# Designing a helical minibinder for a PAS domain sheet

An exposed β-sheet poses a mixed chemical problem: a binder must cover its hydrophobic side chains while accommodating the polar and charged groups around them. Here the sheet belonged to a PAS domain-containing protein from Methanospirillum, and the binder was a 71-residue minibinder.

Target sequence: MNRQYKKTTAMAFRCKADAALGFEYVDEGSRHVTGYTQTDLVEAGQVCLPDLIQQGEREQVRQQIQDGINREGSFAVQFSMVTKDKTVVEGILIGKGIFPKPLMISGIEGYIVRMQE

Starting binder sequence: MSDENLSSEELREKLEKALKEFKEEVDDDDDDYELLIKIENSFDQSSKSVVRALILLVPRIRRRLRRRRRR

Predicted structure:
Amino acid sequence: MNRQYKKTTAMAFRCKADAALGFEYVDEGSRHVTGYTQTDLVEAGQVCLPDLIQQGEREQVRQQIQDGINREGSFAVQFSMVTKDKTVVEGILIGKGIFPKPLMISGIEGYIVRMQE
Amino acid sequence: MSDENLSSEELREKLEKALKEFKEEVDDDDDDYELLIKIENSFDQSSKSVVRALILLVPRIRRRLRRRRRR
């Protein structure tokens, strides 16, 4: 067991710009942050980004993401994260919109930071 | 005065002070410090919401490190 494994606080991610916000990429931190492996999230698509957000917060978080992207191209949103084992932990969703062309968003990318061990 | 009233420059100065203090407490290759720097480098310096989030994250991560050292 190495120090990297024990100290993972965040995962990097990228999602499609669609209603589901499905994961296109996550790094190896995903298991420690969310309980889901890279295979679970990307290849199997077991959950999408909104599924990690406690149901009562989903619309508020979605709106905050949109507002941040519109205002400054980026966002930072505190949220209640539902992990794979159904534990709810505090998280912060930090990211930006992906613009391959002006005015065309193709997705979002950033980090999910787990605030509780 | 709340962080919402600070300019982007003032927020950035506050973050850099917090990161400097944290760096003094850890080894050069600390994973949590490197994470904070990676996040900071991934976003425009004028992104106030991201800078505010990092300012909030630093003391939370430092507190966790202190608990591990006392344990």

The starting design laid helices 2 and 3 across target I92, I94, Y111 and V113, with polar contacts to target E72, E90 and E117. All structures and binding effects described here came from prediction, and none from experiment. Each trial was built on the current lead, initially the starting design, and compared with it.

## Helices 2 and 3 across the sheet

Trial 1, S42N/L57F, had a strongly negative predicted effect. Binder N42 kept the serine's hydrogen bonds to target K96 and Y111. Binder F57 still met target V113 and M115 but lost the leucine's contact with target I92. The ring may have fitted this patch poorly, although neither mutation was tested alone.

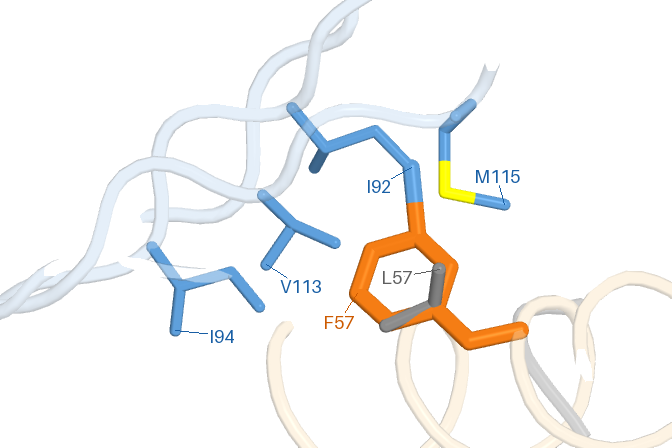
Binder L57F near target I92, I94, V113 and M115, with the old side chain gray, the new one orange and target residues blue. In every panel, a dashed line is a polar contact in that particular model; only those that persist from model to model count as bonds in the text.

In trial 2, A53H/R64V was predicted to bind far more weakly. Binder A53 had rested against target I94, while binder R64 had hydrogen-bonded to target T9 and formed a salt bridge with target E117. The variant could not be placed reliably, so crowding by histidine and loss of the arginine's polar contacts were only possible explanations.

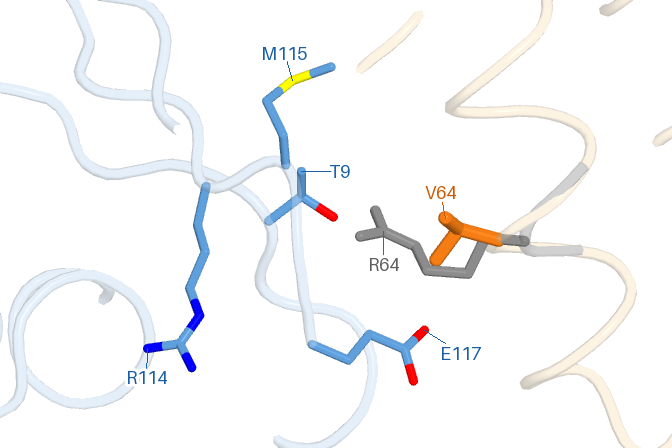
Binder R64V, laid onto the earlier design's pose, with target T9, R114, M115 and E117.

Trial 3 introduced D31K/D32E/S42D, and the modelled interaction became much weaker. On helix 2, D31 had contacted target K7, D32 had hydrogen-bonded to target T9, and S42 to target K96 and Y111. No dependable binding arrangement emerged. The altered charges may have been responsible, but their effects could not be separated.

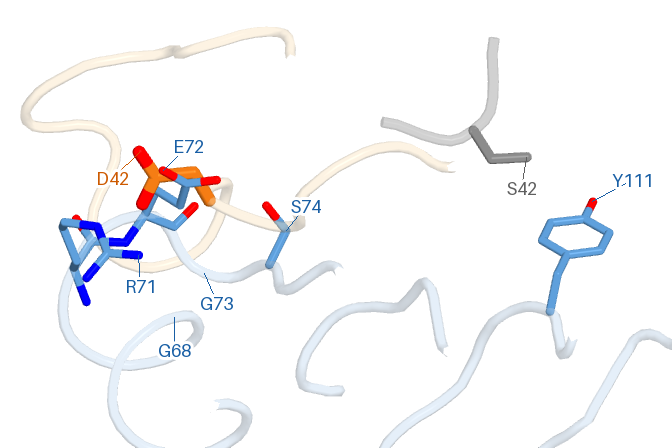
Binder S42D, laid onto the earlier design's pose, with target residues including E72, S74 and Y111.

With L35M/L57I in trial 4, the modelled interaction got stronger, and this variant became the current lead. Binder I57 retained the leucine's contacts with target I92, V113 and M115. Binder M35 kept target A10 but gave up target T9 and Y111, and binder K38 also eased away from that tyrosine. The β-branched isoleucine may have fitted better, but the contacts did not explain the gain or assign it to either mutation.

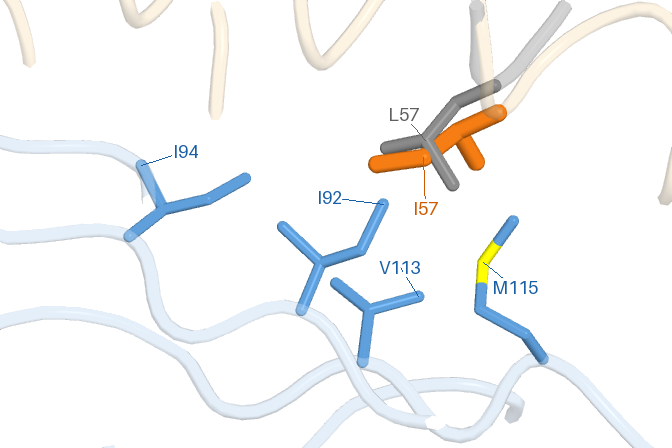
Binder L57I beside target I92, I94, V113 and M115.

Trial 5 added K38R/L56M/P59K, which was predicted to bind more tightly and was carried forward into the current lead. Binder L56 had only grazed target Q78, I92 and M115, whereas methionine settled against that isoleucine. Binder residue 38 stayed marginal to target Y111, and residue 59 had no lasting target contact. Elsewhere, binder R64 gained target Q116, while binder A53 and I61 lost target I94 and T9, respectively. Methionine's flexible reach was a plausible but unisolated cause.

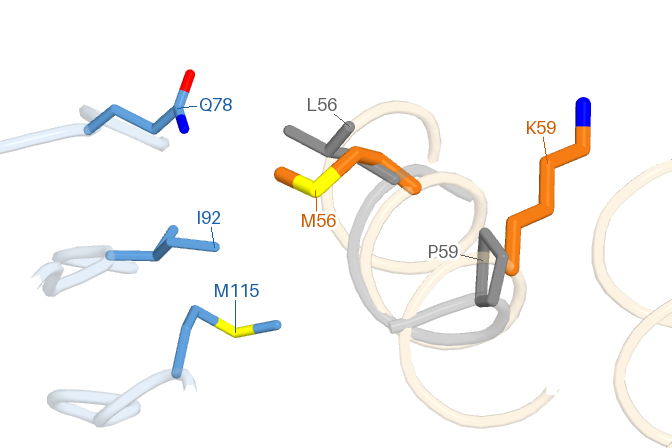
Binder L56M/P59K with target Q78, I92 and M115.

## The start of helix 2

Trial 6, D32N/I37M/V58L, left predicted binding about the same and was not retained. None of these binder positions engaged the target consistently before or after mutation. Even D32 no longer made its original hydrogen bond in the current lead, which may explain why its charge seemed dispensable.

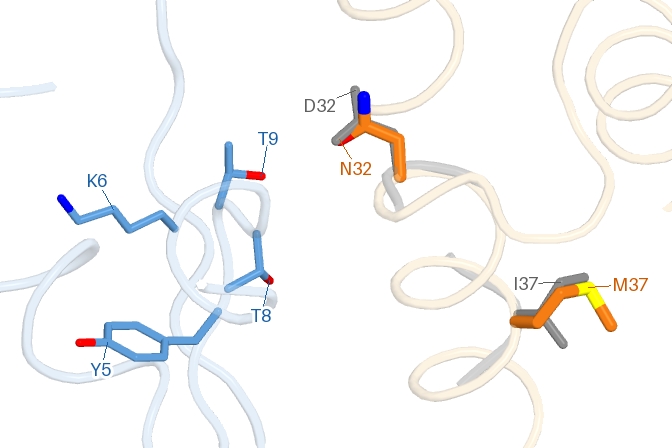
Binder D32N/I37M with target Y5, K6, T8 and T9.

The predicted effect of D32N/R71Q in trial 7 was also neutral, so the current lead stood. Binder N32 now hydrogen-bonded to the backbone of target T8, and binder R64 reached target E117, while the binder's last residue remained free of the target. These peripheral additions brought no evident benefit.

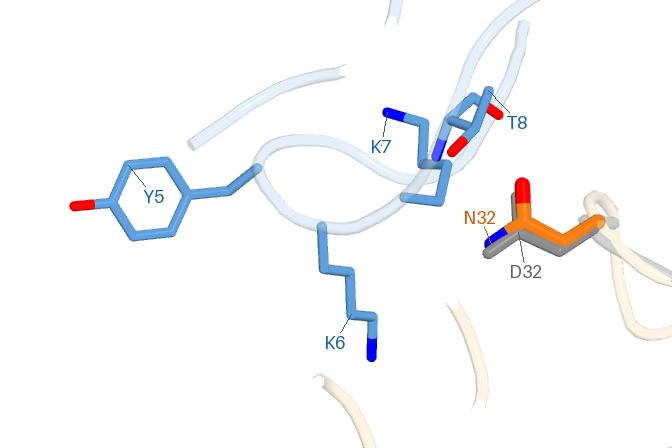
Binder D32N near target Y5, K6, K7 and T8.

## Helix 3 and the polar rim

For D30S/D31S/R60L in trial 8, the predicted effect was negative. Leucine preserved binder R60's contact with target M115 but could not replace its salt bridge to target E90. Binder S30 stayed off the target, S31 leaned on target K6, and binder F43 lost target S74. The missing charge pair seemed the likeliest cause.

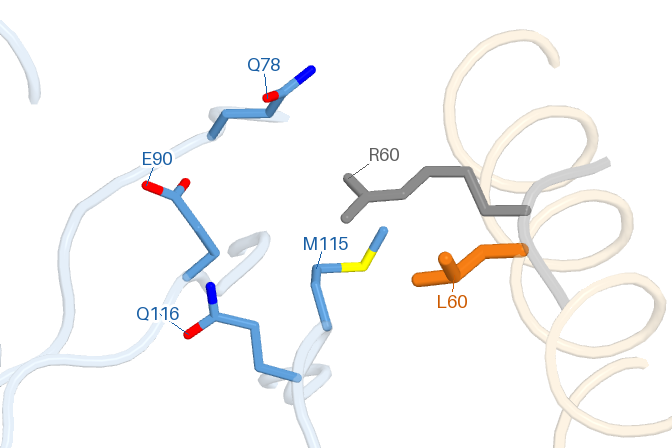
Binder R60L with target Q78, E90, M115 and Q116.

Trial 9, D32E/V50L/R60H, weakened the modelled interaction. Binder H60 likewise kept target M115 without bridging to target E90. Binder E32 gained target T8 and T9, and binder L50 stayed on target I94, but hydrogen bonds from binder S47 and S49 were rearranged or lost. The result again suggested a need for the salt bridge, although the disturbed serines could have contributed.

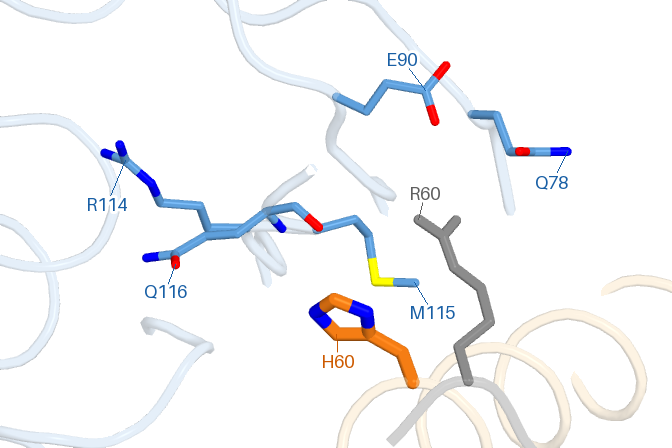
Binder R60H with target Q78, E90, R114, M115 and Q116.

M56F/R64W/R68D made little predicted difference in trial 10 and was not adopted. The binder shifted, with F56 covering target M115 as well as I92. Binder W64 lay against target Q116 without the arginine's hydrogen bond, and position 68 remained unengaged. Arginine thus appeared more replaceable at binder position 64 than at 60.

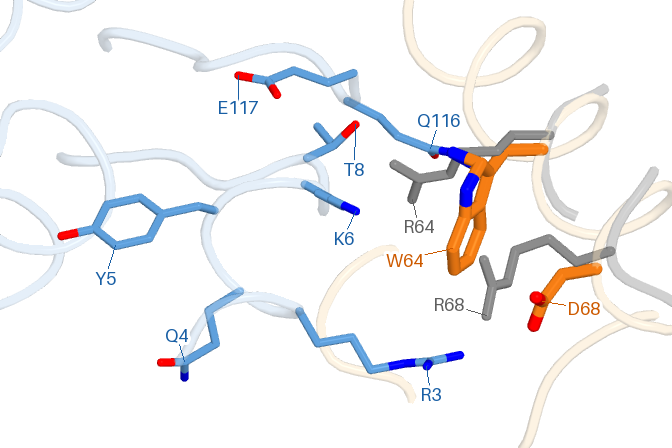
Binder R64W/R68D with target residues including R3, K6, Q116 and E117.

## The loops and surrounding helix surfaces

Trial 11, R52L/R71Q, left the modelled interaction essentially unchanged, and the current lead stayed. Neither binder position had a stable target partner in either form, consistent with these charges contributing little. Binder R64 again picked up target E117.

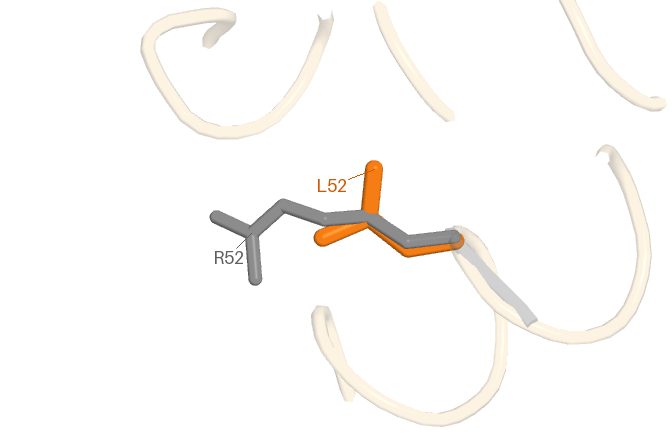
Binder R52L, with no target residue near enough to draw.

In trial 12, K20E/D30F/S46K was predicted to bind much more weakly. Binder S46 had brushed target E72, but none of the new side chains held a target contact, and the binder adopted a different pose. Local contacts did not explain so large a loss.

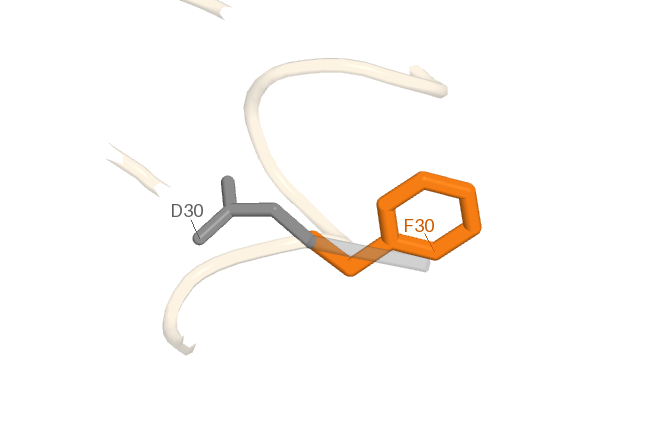
Binder D30F, with the old binder laid onto the new pose and no target residue near enough to draw.

Predicted binding held roughly level with D27G/L65V/R68E in trial 13, and the mutations were dropped. These binder positions, in a loop and late in helix 3, lacked persistent target contacts before and after. Binder M56 gained target Q78, while binder F43 lost target S74.

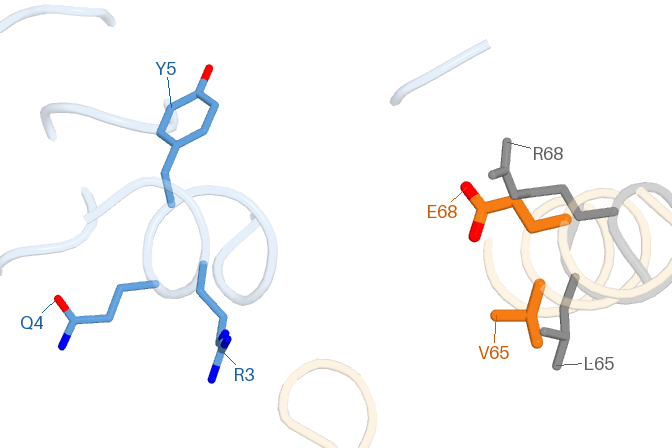
Binder L65V/R68E with target R3, Q4 and Y5.

## The turn between helices 2 and 3

Trial 14 combined R38F/S42P/F43I, with a large negative predicted effect. Binder F43 had spread across target S74, I94, G95, K96 and Y111, beside the hydrogen bonds of binder S42, whereas binder R38 had hardly reached the target. The variant had no trustworthy docked structure. Proline, which lacks a backbone amide hydrogen, may have distorted the helix end, and isoleucine may have covered too little of the ring's footprint.

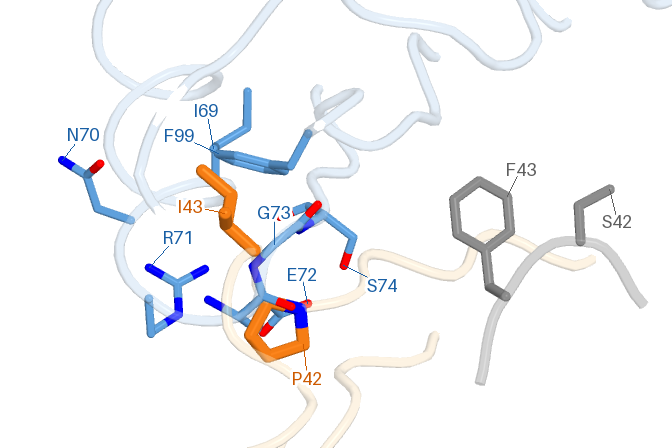
Binder S42P/F43I, laid onto the earlier design's pose, with target residues including E72, G73, S74 and F99.

The modelled interaction became far weaker with S49Y/R60I in trial 15. Binder S49 had hydrogen-bonded to target E72 through both backbone and side chain, whereas tyrosine rested against target R71 instead. Binder I60 kept target M115 but lost the salt bridge to target E90. Removing polar anchors at separate points along helix 3 probably compounded the damage.

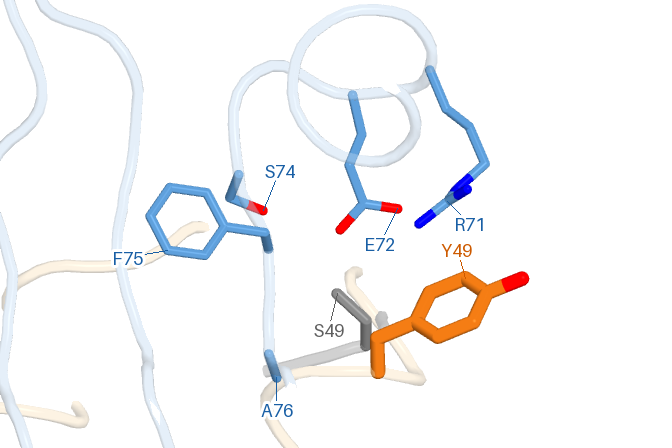
Binder S49Y with target R71, E72, S74, F75 and A76.

## The flanks of the hydrophobic patch

Trial 16, M35G/I61V/R69W, was predicted to bind far more weakly. Glycine removed binder M35's contact with target A10, while binder positions 61 and 69 stayed unengaged. The pose shifted, and binder S49 lost its backbone hydrogen bond to target E72. Glycine may have both left a gap and loosened helix 2.

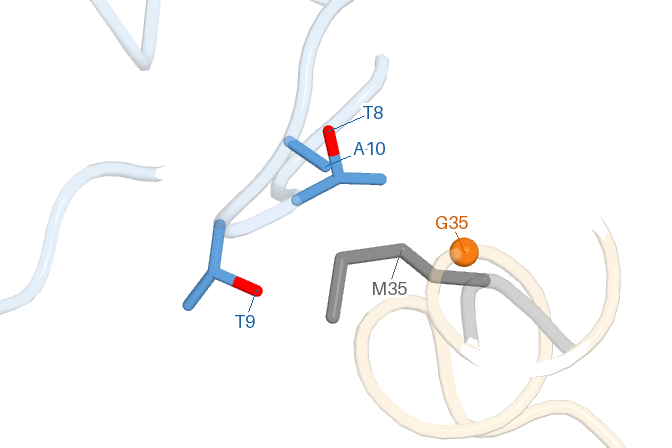
Binder M35G beside target T8, T9 and A10.

In trial 17, D31Y/S42R/R68E had no clear predicted effect and was not kept. Binder Y31 met target T9 and hydrogen-bonded to the backbone of target A10, while binder E68 found no partner. Binder R42 kept the backbone hydrogen bond to target K96 and touched target Y111 without the serine's bond to it. It also formed a salt bridge with target E109, but repulsion from target K96 may have offset that gain.

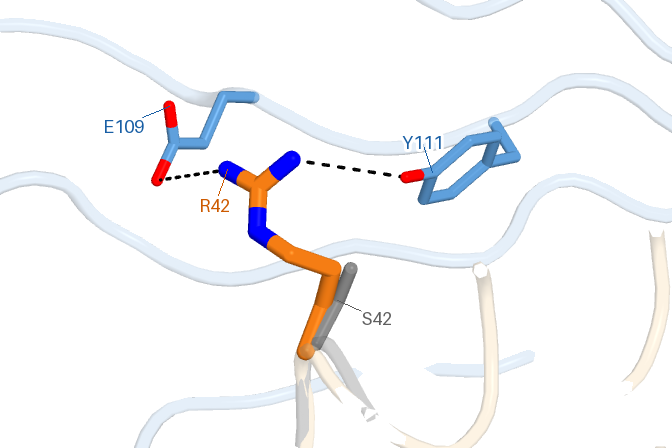
Binder S42R with target E109 and Y111.

A53L/I61L gave a negative predicted effect in trial 18. Binder A53 had only skimmed target A76, whereas leucine pressed against target A76, V77, Q78 and I92. Binder position 61 remained out of contact. The broader coverage did not explain the loss, though a larger side chain at 53 may have crowded the helix against the sheet, as suspected for histidine.

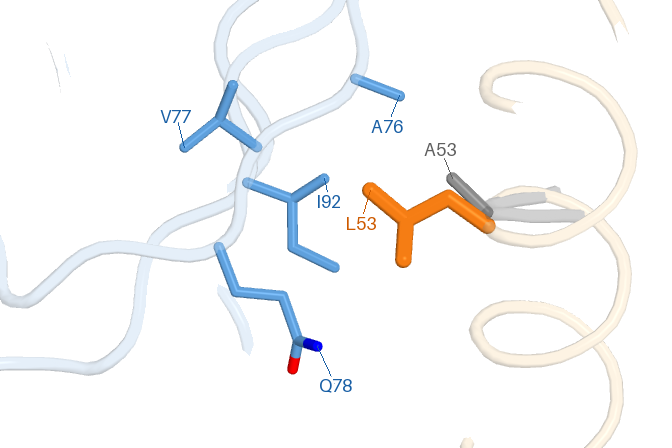
Binder A53L with target A76, V77, Q78 and I92.

Trial 19, D32N/S46K, was predicted to bind about as well as the current lead and did not replace it. Binder N32 hydrogen-bonded to the backbone of target T9, and binder K46 lost the serine's faint contact with target E72. Binder S47 gained that glutamate and L54 reached target I94, perhaps balancing contacts lost by binder S42 and F43. S46K alone therefore seemed unlikely to explain trial 12.

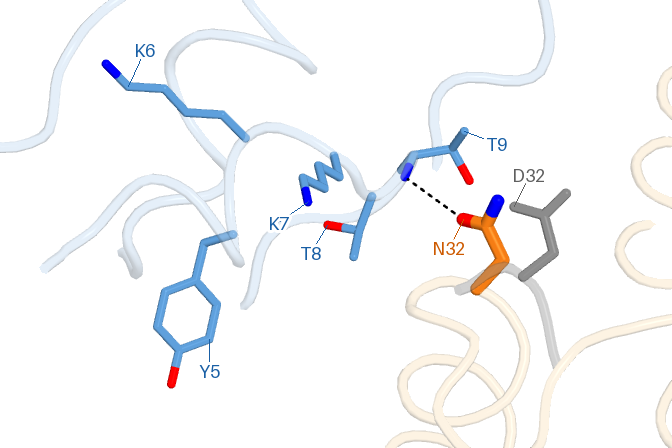
Binder D32N with target Y5, K6, K7, T8 and T9.

## The interface as a whole

The best design overall came from trial 5 and carried L35M/K38R/L56M/L57I/P59K. It was predicted to bind more tightly than the starting design, with a confidently modelled interface.

Final binder sequence: MSDENLSSEELREKLEKALKEFKEEVDDDDDDYEMLIRIENSFDQSSKSVVRALIMIVKRIRRRLRRRRRR

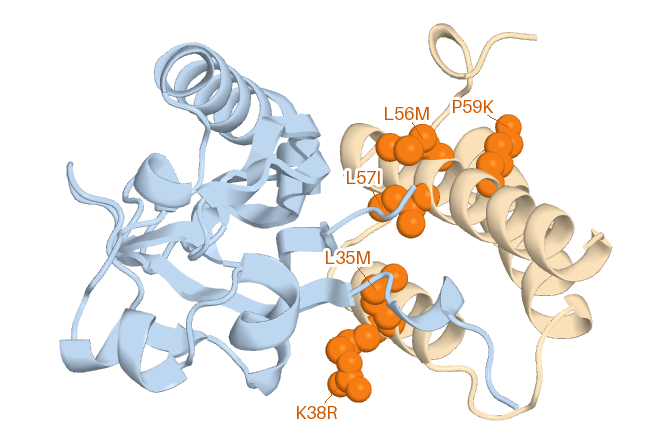
The final complex, with the target pale blue, the binder pale orange and side chains that differ from the start shown as orange spheres.

The predictions favored a hydrophobic centre, with binder I39, F43 and V50 over target I94, binder M56 and I57 against the patch formed by target I92, V113 and M115, and binder M35 on target A10. The preferred side chains were aromatic at 43, flexible at 35 and 56, and branched aliphatic at 39, 50 and 57, with a small residue at 53.

Around that centre, they favored small hydrogen-bonding residues: binder S42 for target K96 and Y111, binder S47 for target S74, and binder S49 for target E72. Arginine at binder position 60, paired with target E90, had the most consistent support, since every variant replacing it was predicted to bind more weakly. Binder positions 32, 52, 64, 68 and 71 tolerated some substitutions without benefit.

The predictions argued against glycine at binder position 35, proline at 42, loss of the ring at 43, and bulkier residues at 49, 53 or 57. Asparagine and aspartate at 42 also appeared only in variants with large predicted losses. Because mutations always came in groups, each of these preferences remained an inference.